Scientist: How does a nanobody grip a site made mostly of loops, where exposed backbone and charged groups lie among nonpolar side chains? The target is a CENP-V/GFA domain-containing protein.

Target sequence: MPDLPATGSCRCGALQVEVSAPPIMTAACHCRGCQKMSASAFSLTAMVPARGFRVVSGTPVQGGIKGPVCSHFHCAACFAWVFTRITGMEDLVNIRPVMFDRPAWCEPFIETLCAEKLPWFTTPARHHFDGFPPEDRFAGLMAEFADAMAGRL

Starting nanobody: QVQLQESGGGLVQPGGSLRLSCAASGFTISDFLMNWVRQAPEKGLEWVSAIMAFFNIRYYKDSVKGRFTVSRDNAKNTLYLQMNSLKPEDAAQYYCAKSEDYDSFQYDYRGQGTQVTVSS

Structure prediction before any mutation:
Amino acid sequence: MPDLPATGSCRCGALQVEVSAPPIMTAACHCRGCQKMSASAFSLTAMVPARGFRVVSGTPVQGGIKGPVCSHFHCAACFAWVFTRITGMEDLVNIRPVMFDRPAWCEPFIETLCAEKLPWFTTPARHHFDGFPPEDRFAGLMAEFADAMAGRL
Amino acid sequence: QVQLQESGGGLVQPGGSLRLSCAASGFTISDFLMNWVRQAPEKGLEWVSAIMAFFNIRYYKDSVKGRFTVSRDNAKNTLYLQMNSLKPEDAAQYYCAKSEDYDSFQYDYRGQGTQVTVSS
Repeated sequence: MPDLPATGSCRCGALQVEVSAPPIMTAACHCRGCQKMSASAFSLTAMVPARGFRVVSGTPVQGGIKGPVCSHFHCAACFAWVFTRITGMEDLVNIRPVMFDRPAWCEPFIETLCAEKLPWFTTPARHHFDGFPPEDRFAGLMAEFADAMAGRL
Repeated sequence: QVQLQESGGGLVQPGGSLRLSCAASGFTISDFLMNWVRQAPEKGLEWVSAIMAFFNIRYYKDSVKGRFTVSRDNAKNTLYLQMNSLKPEDAAQYYCAKSEDYDSFQYDYRGQGTQVTVSS
């Protein structure tokens, strides 16, 4: 197992977070919202257990878009998007894995919202979804991820 | 092509019930965040309810919680809104809408709407 806990930070260092449990999934999201929030072709996500996530320095502020589903948290000083919480999925936190020195956390296993993907772009993701994974597929995807990726996290 | 067709609106008295349907084609509704939005005369669009692709998580505007229930039938590719205990404030044109991300309310992917009228 890679060393845990791991510390990640925003670009300026003022907001620091700690992850003490390995990711259960990694993803690239191609939706237009993620393109705009990342100023890039996609966002990268590592999904981690909430019990293994904490803010250790700084005070995150909610930013991006405010809606009933997602709460996006940013550094108040440099505005880096660091993590997201999803209403109704409180046992998980979606971190920006690029905030950590963990290259394997940045490698997407799945791609979501590929209906919005920029057509010239590819990732190494093993599974591709026009929208989200079907609800009955996610447990199987997590098991496949654990088998394929957990020794590398 | 994404197409959405709402139905099931009508005239009811306060306290009555209606069930709205939204038949979808060109995409699989269980793969997306699906929404109900409404528009009263001379008002902007108001978000009402959503159902998440993951885990069938349901979201409601506070003023409709306990009265409205969103659901879907994946075999029919159809979204539903069961509306109980209707109030005059609920009168509006109702639309279903497909989100292009986790939390976006996209107007480009909605149907023609169905009218709900609540009057004594």

Colleague: Every structure and shift in binding here is computed rather than measured. Numbering runs sequentially along each chain, without an antibody scheme.

Scientist: The first trial gives the binder threonine in place of Asp31 in CDR1 and tyrosine in place of Glu100 in CDR3. What happens?

Colleague: Predicted affinity rises, and this becomes the parent sequence, the basis for further changes. Position 31 keeps its backbone hydrogen bond to target Phe132. Glu100 lies near the like-charged target Glu116, whereas tyrosine rests against Glu116 and Arg32. An uncharged ring may suit that spot better, although binder Asp108 now approaches Glu116, and neither change is tested alone.

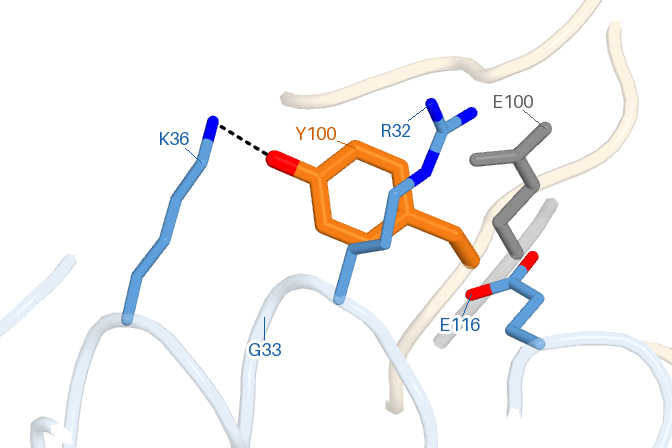
Tyrosine (orange) in place of binder Glu100 (gray), with target Arg32 and Glu116 in blue. In every panel, a dashed line is a polar contact in that particular model; the text counts only contacts that most of the models share.

Scientist: What about glycine in place of Leu33 in CDR1, with glutamate in place of Tyr100?

Colleague: That scores below the parent sequence. Glycine gives up leucine's contact with target Val69, while glutamate lies against target Leu113 and Phe132 instead of Arg32 and Glu116. Binder Tyr102 also leaves target Cys70 and Phe132, so lost nonpolar contact may be responsible.

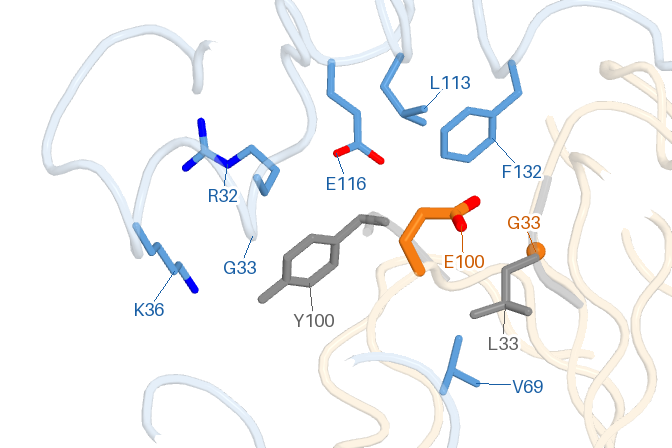
Glutamate in place of Tyr100 and glycine in place of Leu33, with target Val69, Leu113, Glu116 and Phe132.

Scientist: And glutamine in place of Thr31, with isoleucine in place of Phe54 in CDR2?

Colleague: The pair is predicted to be neutral and is not kept. The backbone bond from position 31 survives. Phe54 contacts target Met89 and Phe138, whereas isoleucine only grazes Pro133. Binder Phe55 now reaches target Phe138, perhaps compensating.

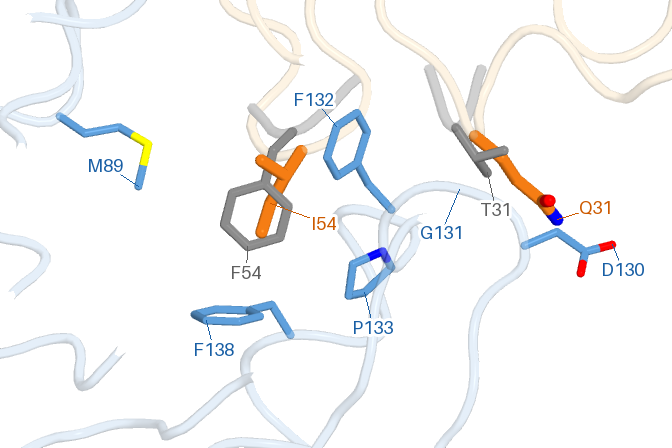
Isoleucine in place of Phe54 and glutamine in place of Thr31, with target Met89, Phe132, Pro133 and Phe138.

Scientist: In CDR3, how do leucine in place of Asp101 and lysine in place of Tyr102 fare?

Colleague: Predicted binding is weaker. Position 101 keeps target Gly33 but loses Cys31. Tyr102 lies against target Cys70 and Phe132, while lysine finds no stable partner, plausibly because its charge suits that nonpolar patch poorly. Binder Asn56 also loses its hydrogen bond to target Glu135.

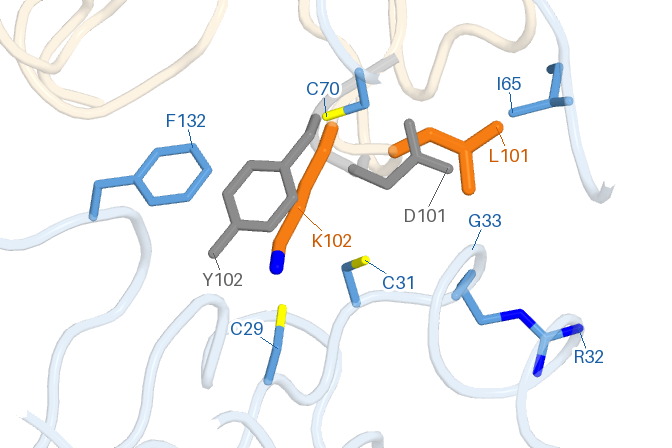
Lysine in place of Tyr102 and leucine in place of Asp101, with target Cys31, Gly33, Cys70 and Phe132.

Scientist: What about isoleucine in place of Phe54 with methionine in place of Tyr102?

Colleague: This is a predicted gain, and both changes enter the parent sequence. Methionine retains target Cys70 and Phe132 and adds Val69, so a flexible nonpolar chain may fit better than the ring. Position 54 trades target Met89 and Phe138 for Phe132 and Pro133, while binder Phe55 picks up target Phe138. Isoleucine's earlier neutral trial points toward methionine, without isolating it.

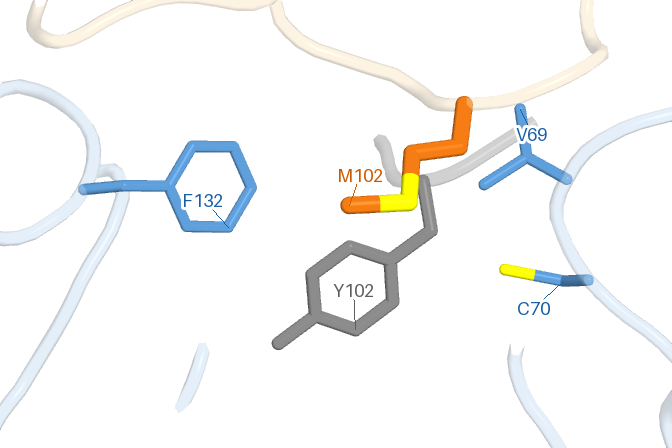
Methionine in place of Tyr102, with target Val69, Cys70 and Phe132.

Scientist: And arginine in place of Ser30 in CDR1, with alanine in place of Ile54?

Colleague: Predicted affinity falls. Unlike serine, arginine engages the target, touching Pro134 and forming a salt bridge with Asp136. Alanine gains a backbone hydrogen bond to target Glu135 but abandons Phe132 and Pro133. The new polar bonds, which compete with water, may not repay that lost packing.

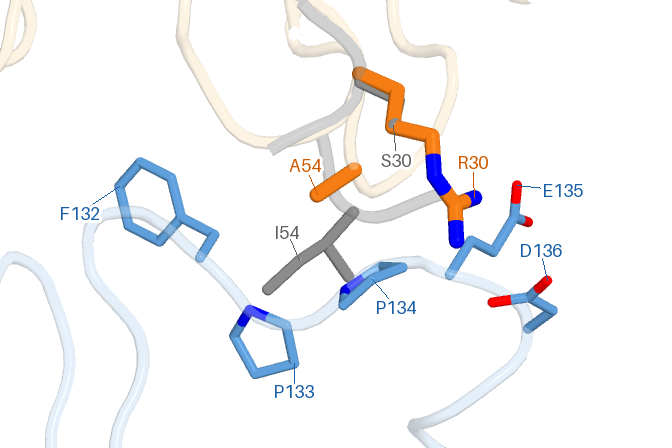
Alanine in place of Ile54 and arginine in place of Ser30, with target Phe132 through Asp136.

Scientist: What follows from leucine in place of Tyr59 in CDR2 and histidine in place of Tyr100?

Colleague: A predicted loss. Leucine still touches target Val69 and Thr87 but cannot make tyrosine's hydrogen bond to the Thr87 backbone. Histidine hydrogen-bonds to target Glu116 yet loses Leu113 and Ala115, which Tyr100 covers in this parent sequence. Either change could be costly.

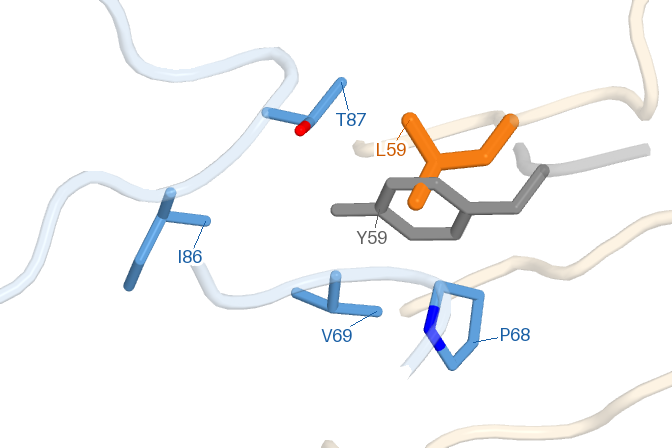
Leucine in place of Tyr59, with target Val69 and Thr87.

Scientist: How about serine in place of Asn56 in CDR2 and tyrosine in place of Phe105 in CDR3?

Colleague: Predicted binding is about the same, so the parent sequence stays. Serine preserves the hydrogen bond to target Glu135, and the ring at 105 moves from target Pro68 to Ile65, possibly an even exchange.

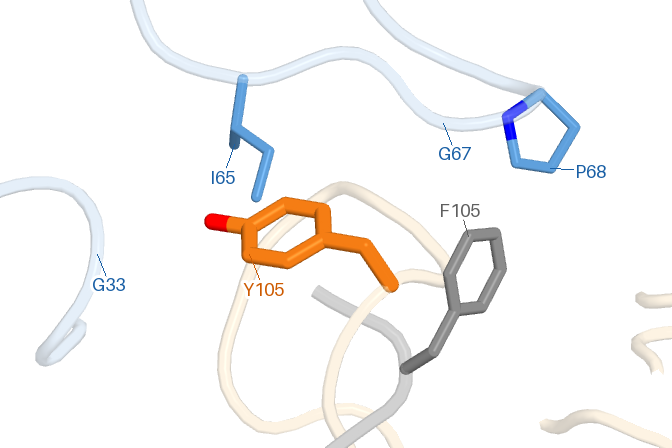
Tyrosine in place of Phe105, with target Ile65 and Pro68.

Scientist: Suppose tyrosine in place of Phe105 comes with tyrosine in place of Met102?

Colleague: That is predicted to be deleterious. Position 102 keeps target Cys70 and Phe132 but loses Val69, and Tyr105 only skims target Lys66, Gly67 and Pro68. Since the previous pair is neutral, this suggests a preference for methionine at 102, though Tyr105 also sits differently here.

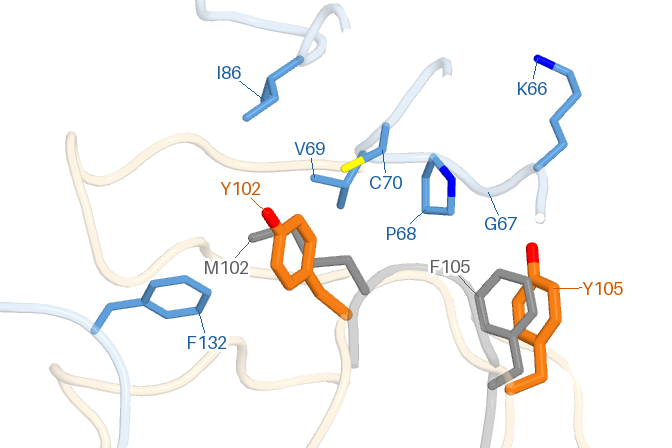
Tyrosines in place of Met102 and Phe105, with target Pro68, Val69, Cys70 and Phe132.

Scientist: In CDR2, what about valine in place of Met52 and serine in place of Phe55?

Colleague: Predicted affinity falls sharply. Met52 only brushes target Val69 and Ile86, and valine makes no lasting contact. Phe55 nestles against target Met89 and Phe138, whereas serine scarcely reaches Met89 and Glu135. Uncovering that hydrophobic patch is a likely cost, though valine may contribute.

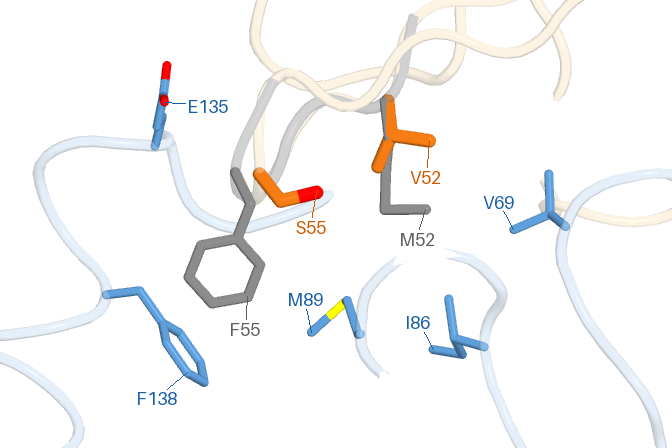
Serine in place of Phe55 and valine in place of Met52, with target Val69, Ile86, Met89 and Phe138.

Scientist: And valine in place of Ile54, with tryptophan in place of Asp103 in CDR3?

Colleague: The design scores far below the parent sequence. Valine keeps target Phe132 but loses Pro133. Asp103 hydrogen-bonds to the backbone of target Val69 and Cys70; tryptophan forfeits those bonds and lies against target Cys34, Cys70 and His72. Bulk is probably a poor substitute for a polar group matched to that backbone.

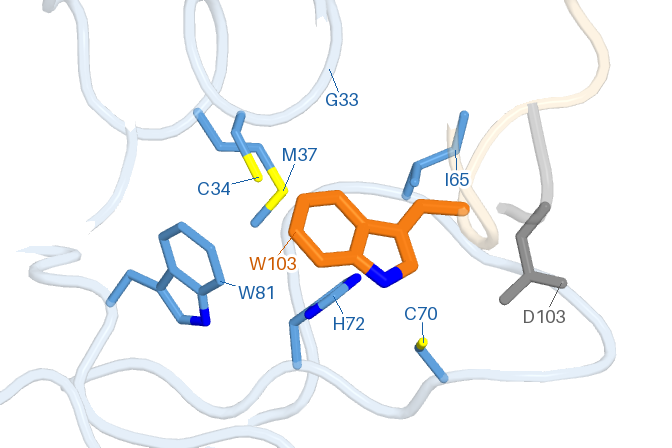
Tryptophan in place of Asp103, with target Cys34, Cys70 and His72.

Scientist: What do tyrosine in place of Phe55 and phenylalanine in place of Tyr59 do?

Colleague: They bring a large predicted loss. Tyr55 retains target Met89 and Phe138 and adds Leu92, but carries a hydroxyl into nonpolar surroundings. Phe59 retains target Val69 and Thr87 but lacks the hydroxyl that bonds to the Thr87 backbone. Both effects could matter.

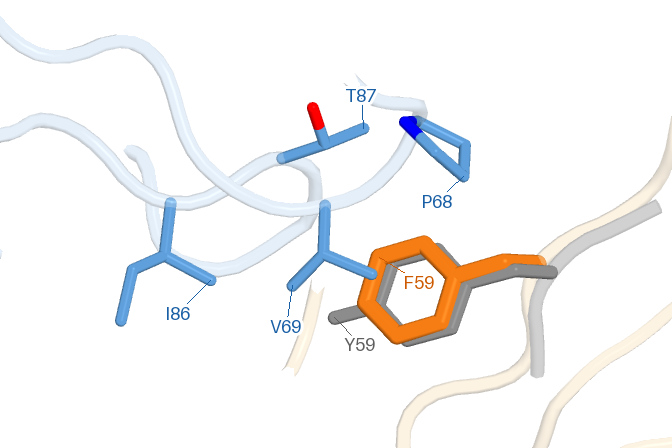
Phenylalanine in place of Tyr59, with target Val69 and Thr87.

Scientist: How about aspartate in place of Thr31 and phenylalanine in place of Asp101?

Colleague: Predicted binding is much weaker. Position 31 keeps its backbone bond but loses the contact threonine now has with target Pro134, and binder Ala53 leaves target Phe132. Asp101 grazes target Cys31 and Gly33, phenylalanine only Cys31. These modest differences do not explain so large a drop.

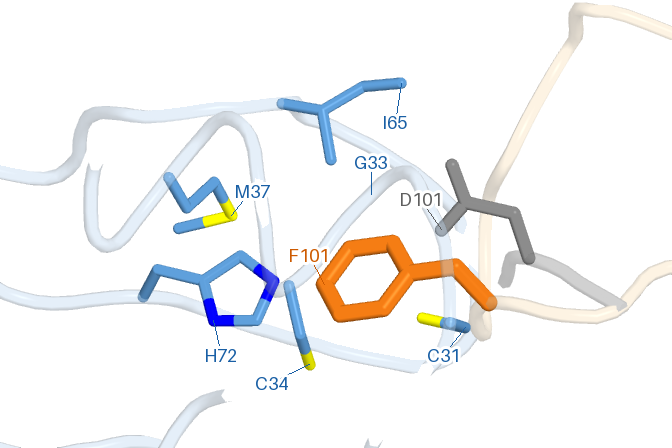
Phenylalanine in place of Asp101, with target Cys31 and Gly33.

Scientist: And tyrosine in place of Phe32 in CDR1, with asparagine in place of Asp103?

Colleague: Together they are predicted to be deleterious. Tyrosine keeps target Leu113 and Gly131 but loses Asp130. Asparagine preserves the hydrogen bonds to the target backbone at Val69 and Cys70 and also bonds to Ile65. The contacts do not settle which change is responsible.

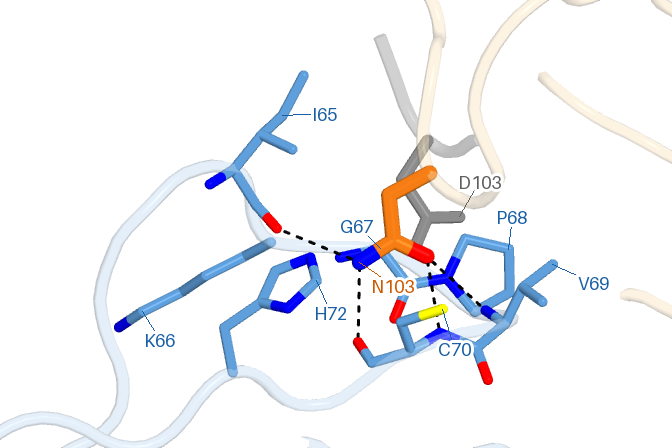
Asparagine in place of Asp103, with target Ile65, Val69 and Cys70.

Scientist: What about leucine in place of Phe32 and valine in place of Tyr59?

Colleague: This scores below the parent sequence. Where Phe32 covers target Leu113, Asp130 and Gly131, leucine makes only glancing contact. Valine touches target Thr87 but loses Val69 and the hydrogen bond, and binder Ile57 leaves target Gly88 and Met89. The smaller side chains may lack the necessary reach.

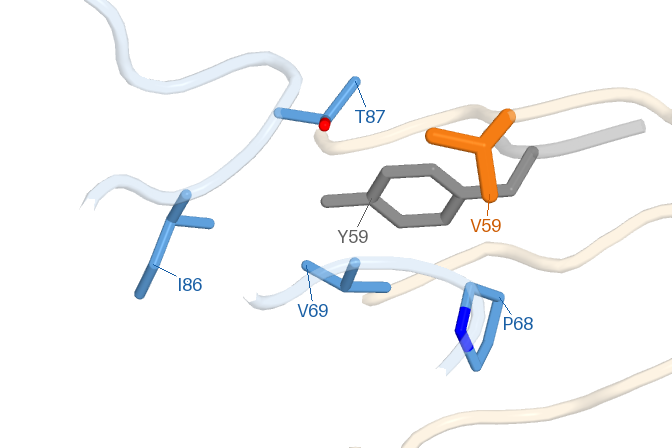
Valine in place of Tyr59, with target Val69 and Thr87.

Scientist: And threonine in place of Ser30, with asparagine in place of Asp103?

Colleague: Predicted affinity is essentially unchanged, and the pair is not kept. Neither residue at 30 holds onto the target, while asparagine again keeps aspartate's bonds to the target backbone and adds Ile65. It seems tolerated, which casts suspicion on Tyr32 in the earlier pairing.

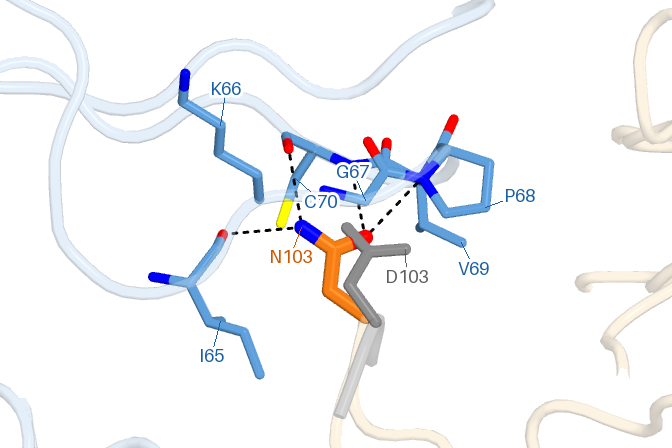
Asparagine in place of Asp103, with target Ile65 through Cys70.

Scientist: Which design is best overall?

Colleague: The one with threonine in place of Asp31, isoleucine in place of Phe54, tyrosine in place of Glu100 and methionine in place of Tyr102. Its predicted binding is far stronger than the starting nanobody's, and its interface is modelled with confidence.

Final sequence: QVQLQESGGGLVQPGGSLRLSCAASGFTISTFLMNWVRQAPEKGLEWVSAIMAIFNIRYYKDSVKGRFTVSRDNAKNTLYLQMNSLKPEDAAQYYCAKSYDMDSFQYDYRGQGTQVTVSS

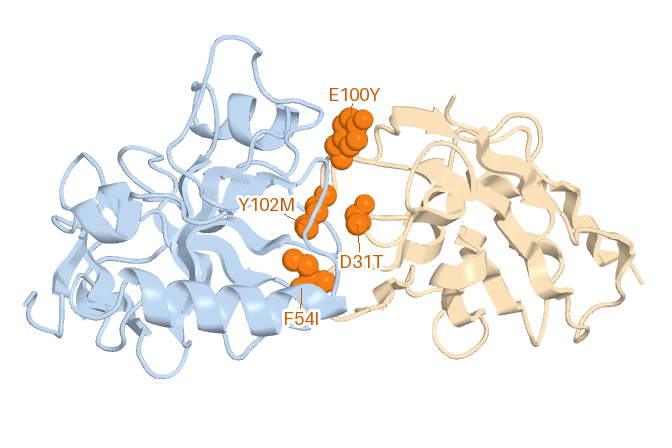
The final complex, with the target pale blue, the binder pale orange and the changed side chains as orange spheres.

Scientist: So what does this target want from a binder?

Colleague: The changes come in pairs, so individual preferences are inferences. The predictions favor nonpolar binder side chains around target Phe132: Ile54 reaching toward Pro133, and Met102 toward Val69 and Cys70. They favor binder rings too, with Phe55 on target Met89 and Phe138, Phe32 on target Leu113 and Gly131, and Tyr100 beside target Glu116.

They also favor hydrogen bonds to the target's backbone, from the binder's main chain at 31, the Tyr59 hydroxyl, and aspartate or asparagine at 103. They argue against shrinking 32 or 55, adding a hydroxyl to either ring, removing the hydroxyl at 59, or placing alanine at 54, glutamate at 100, lysine at 102 or a bulky ring at 103.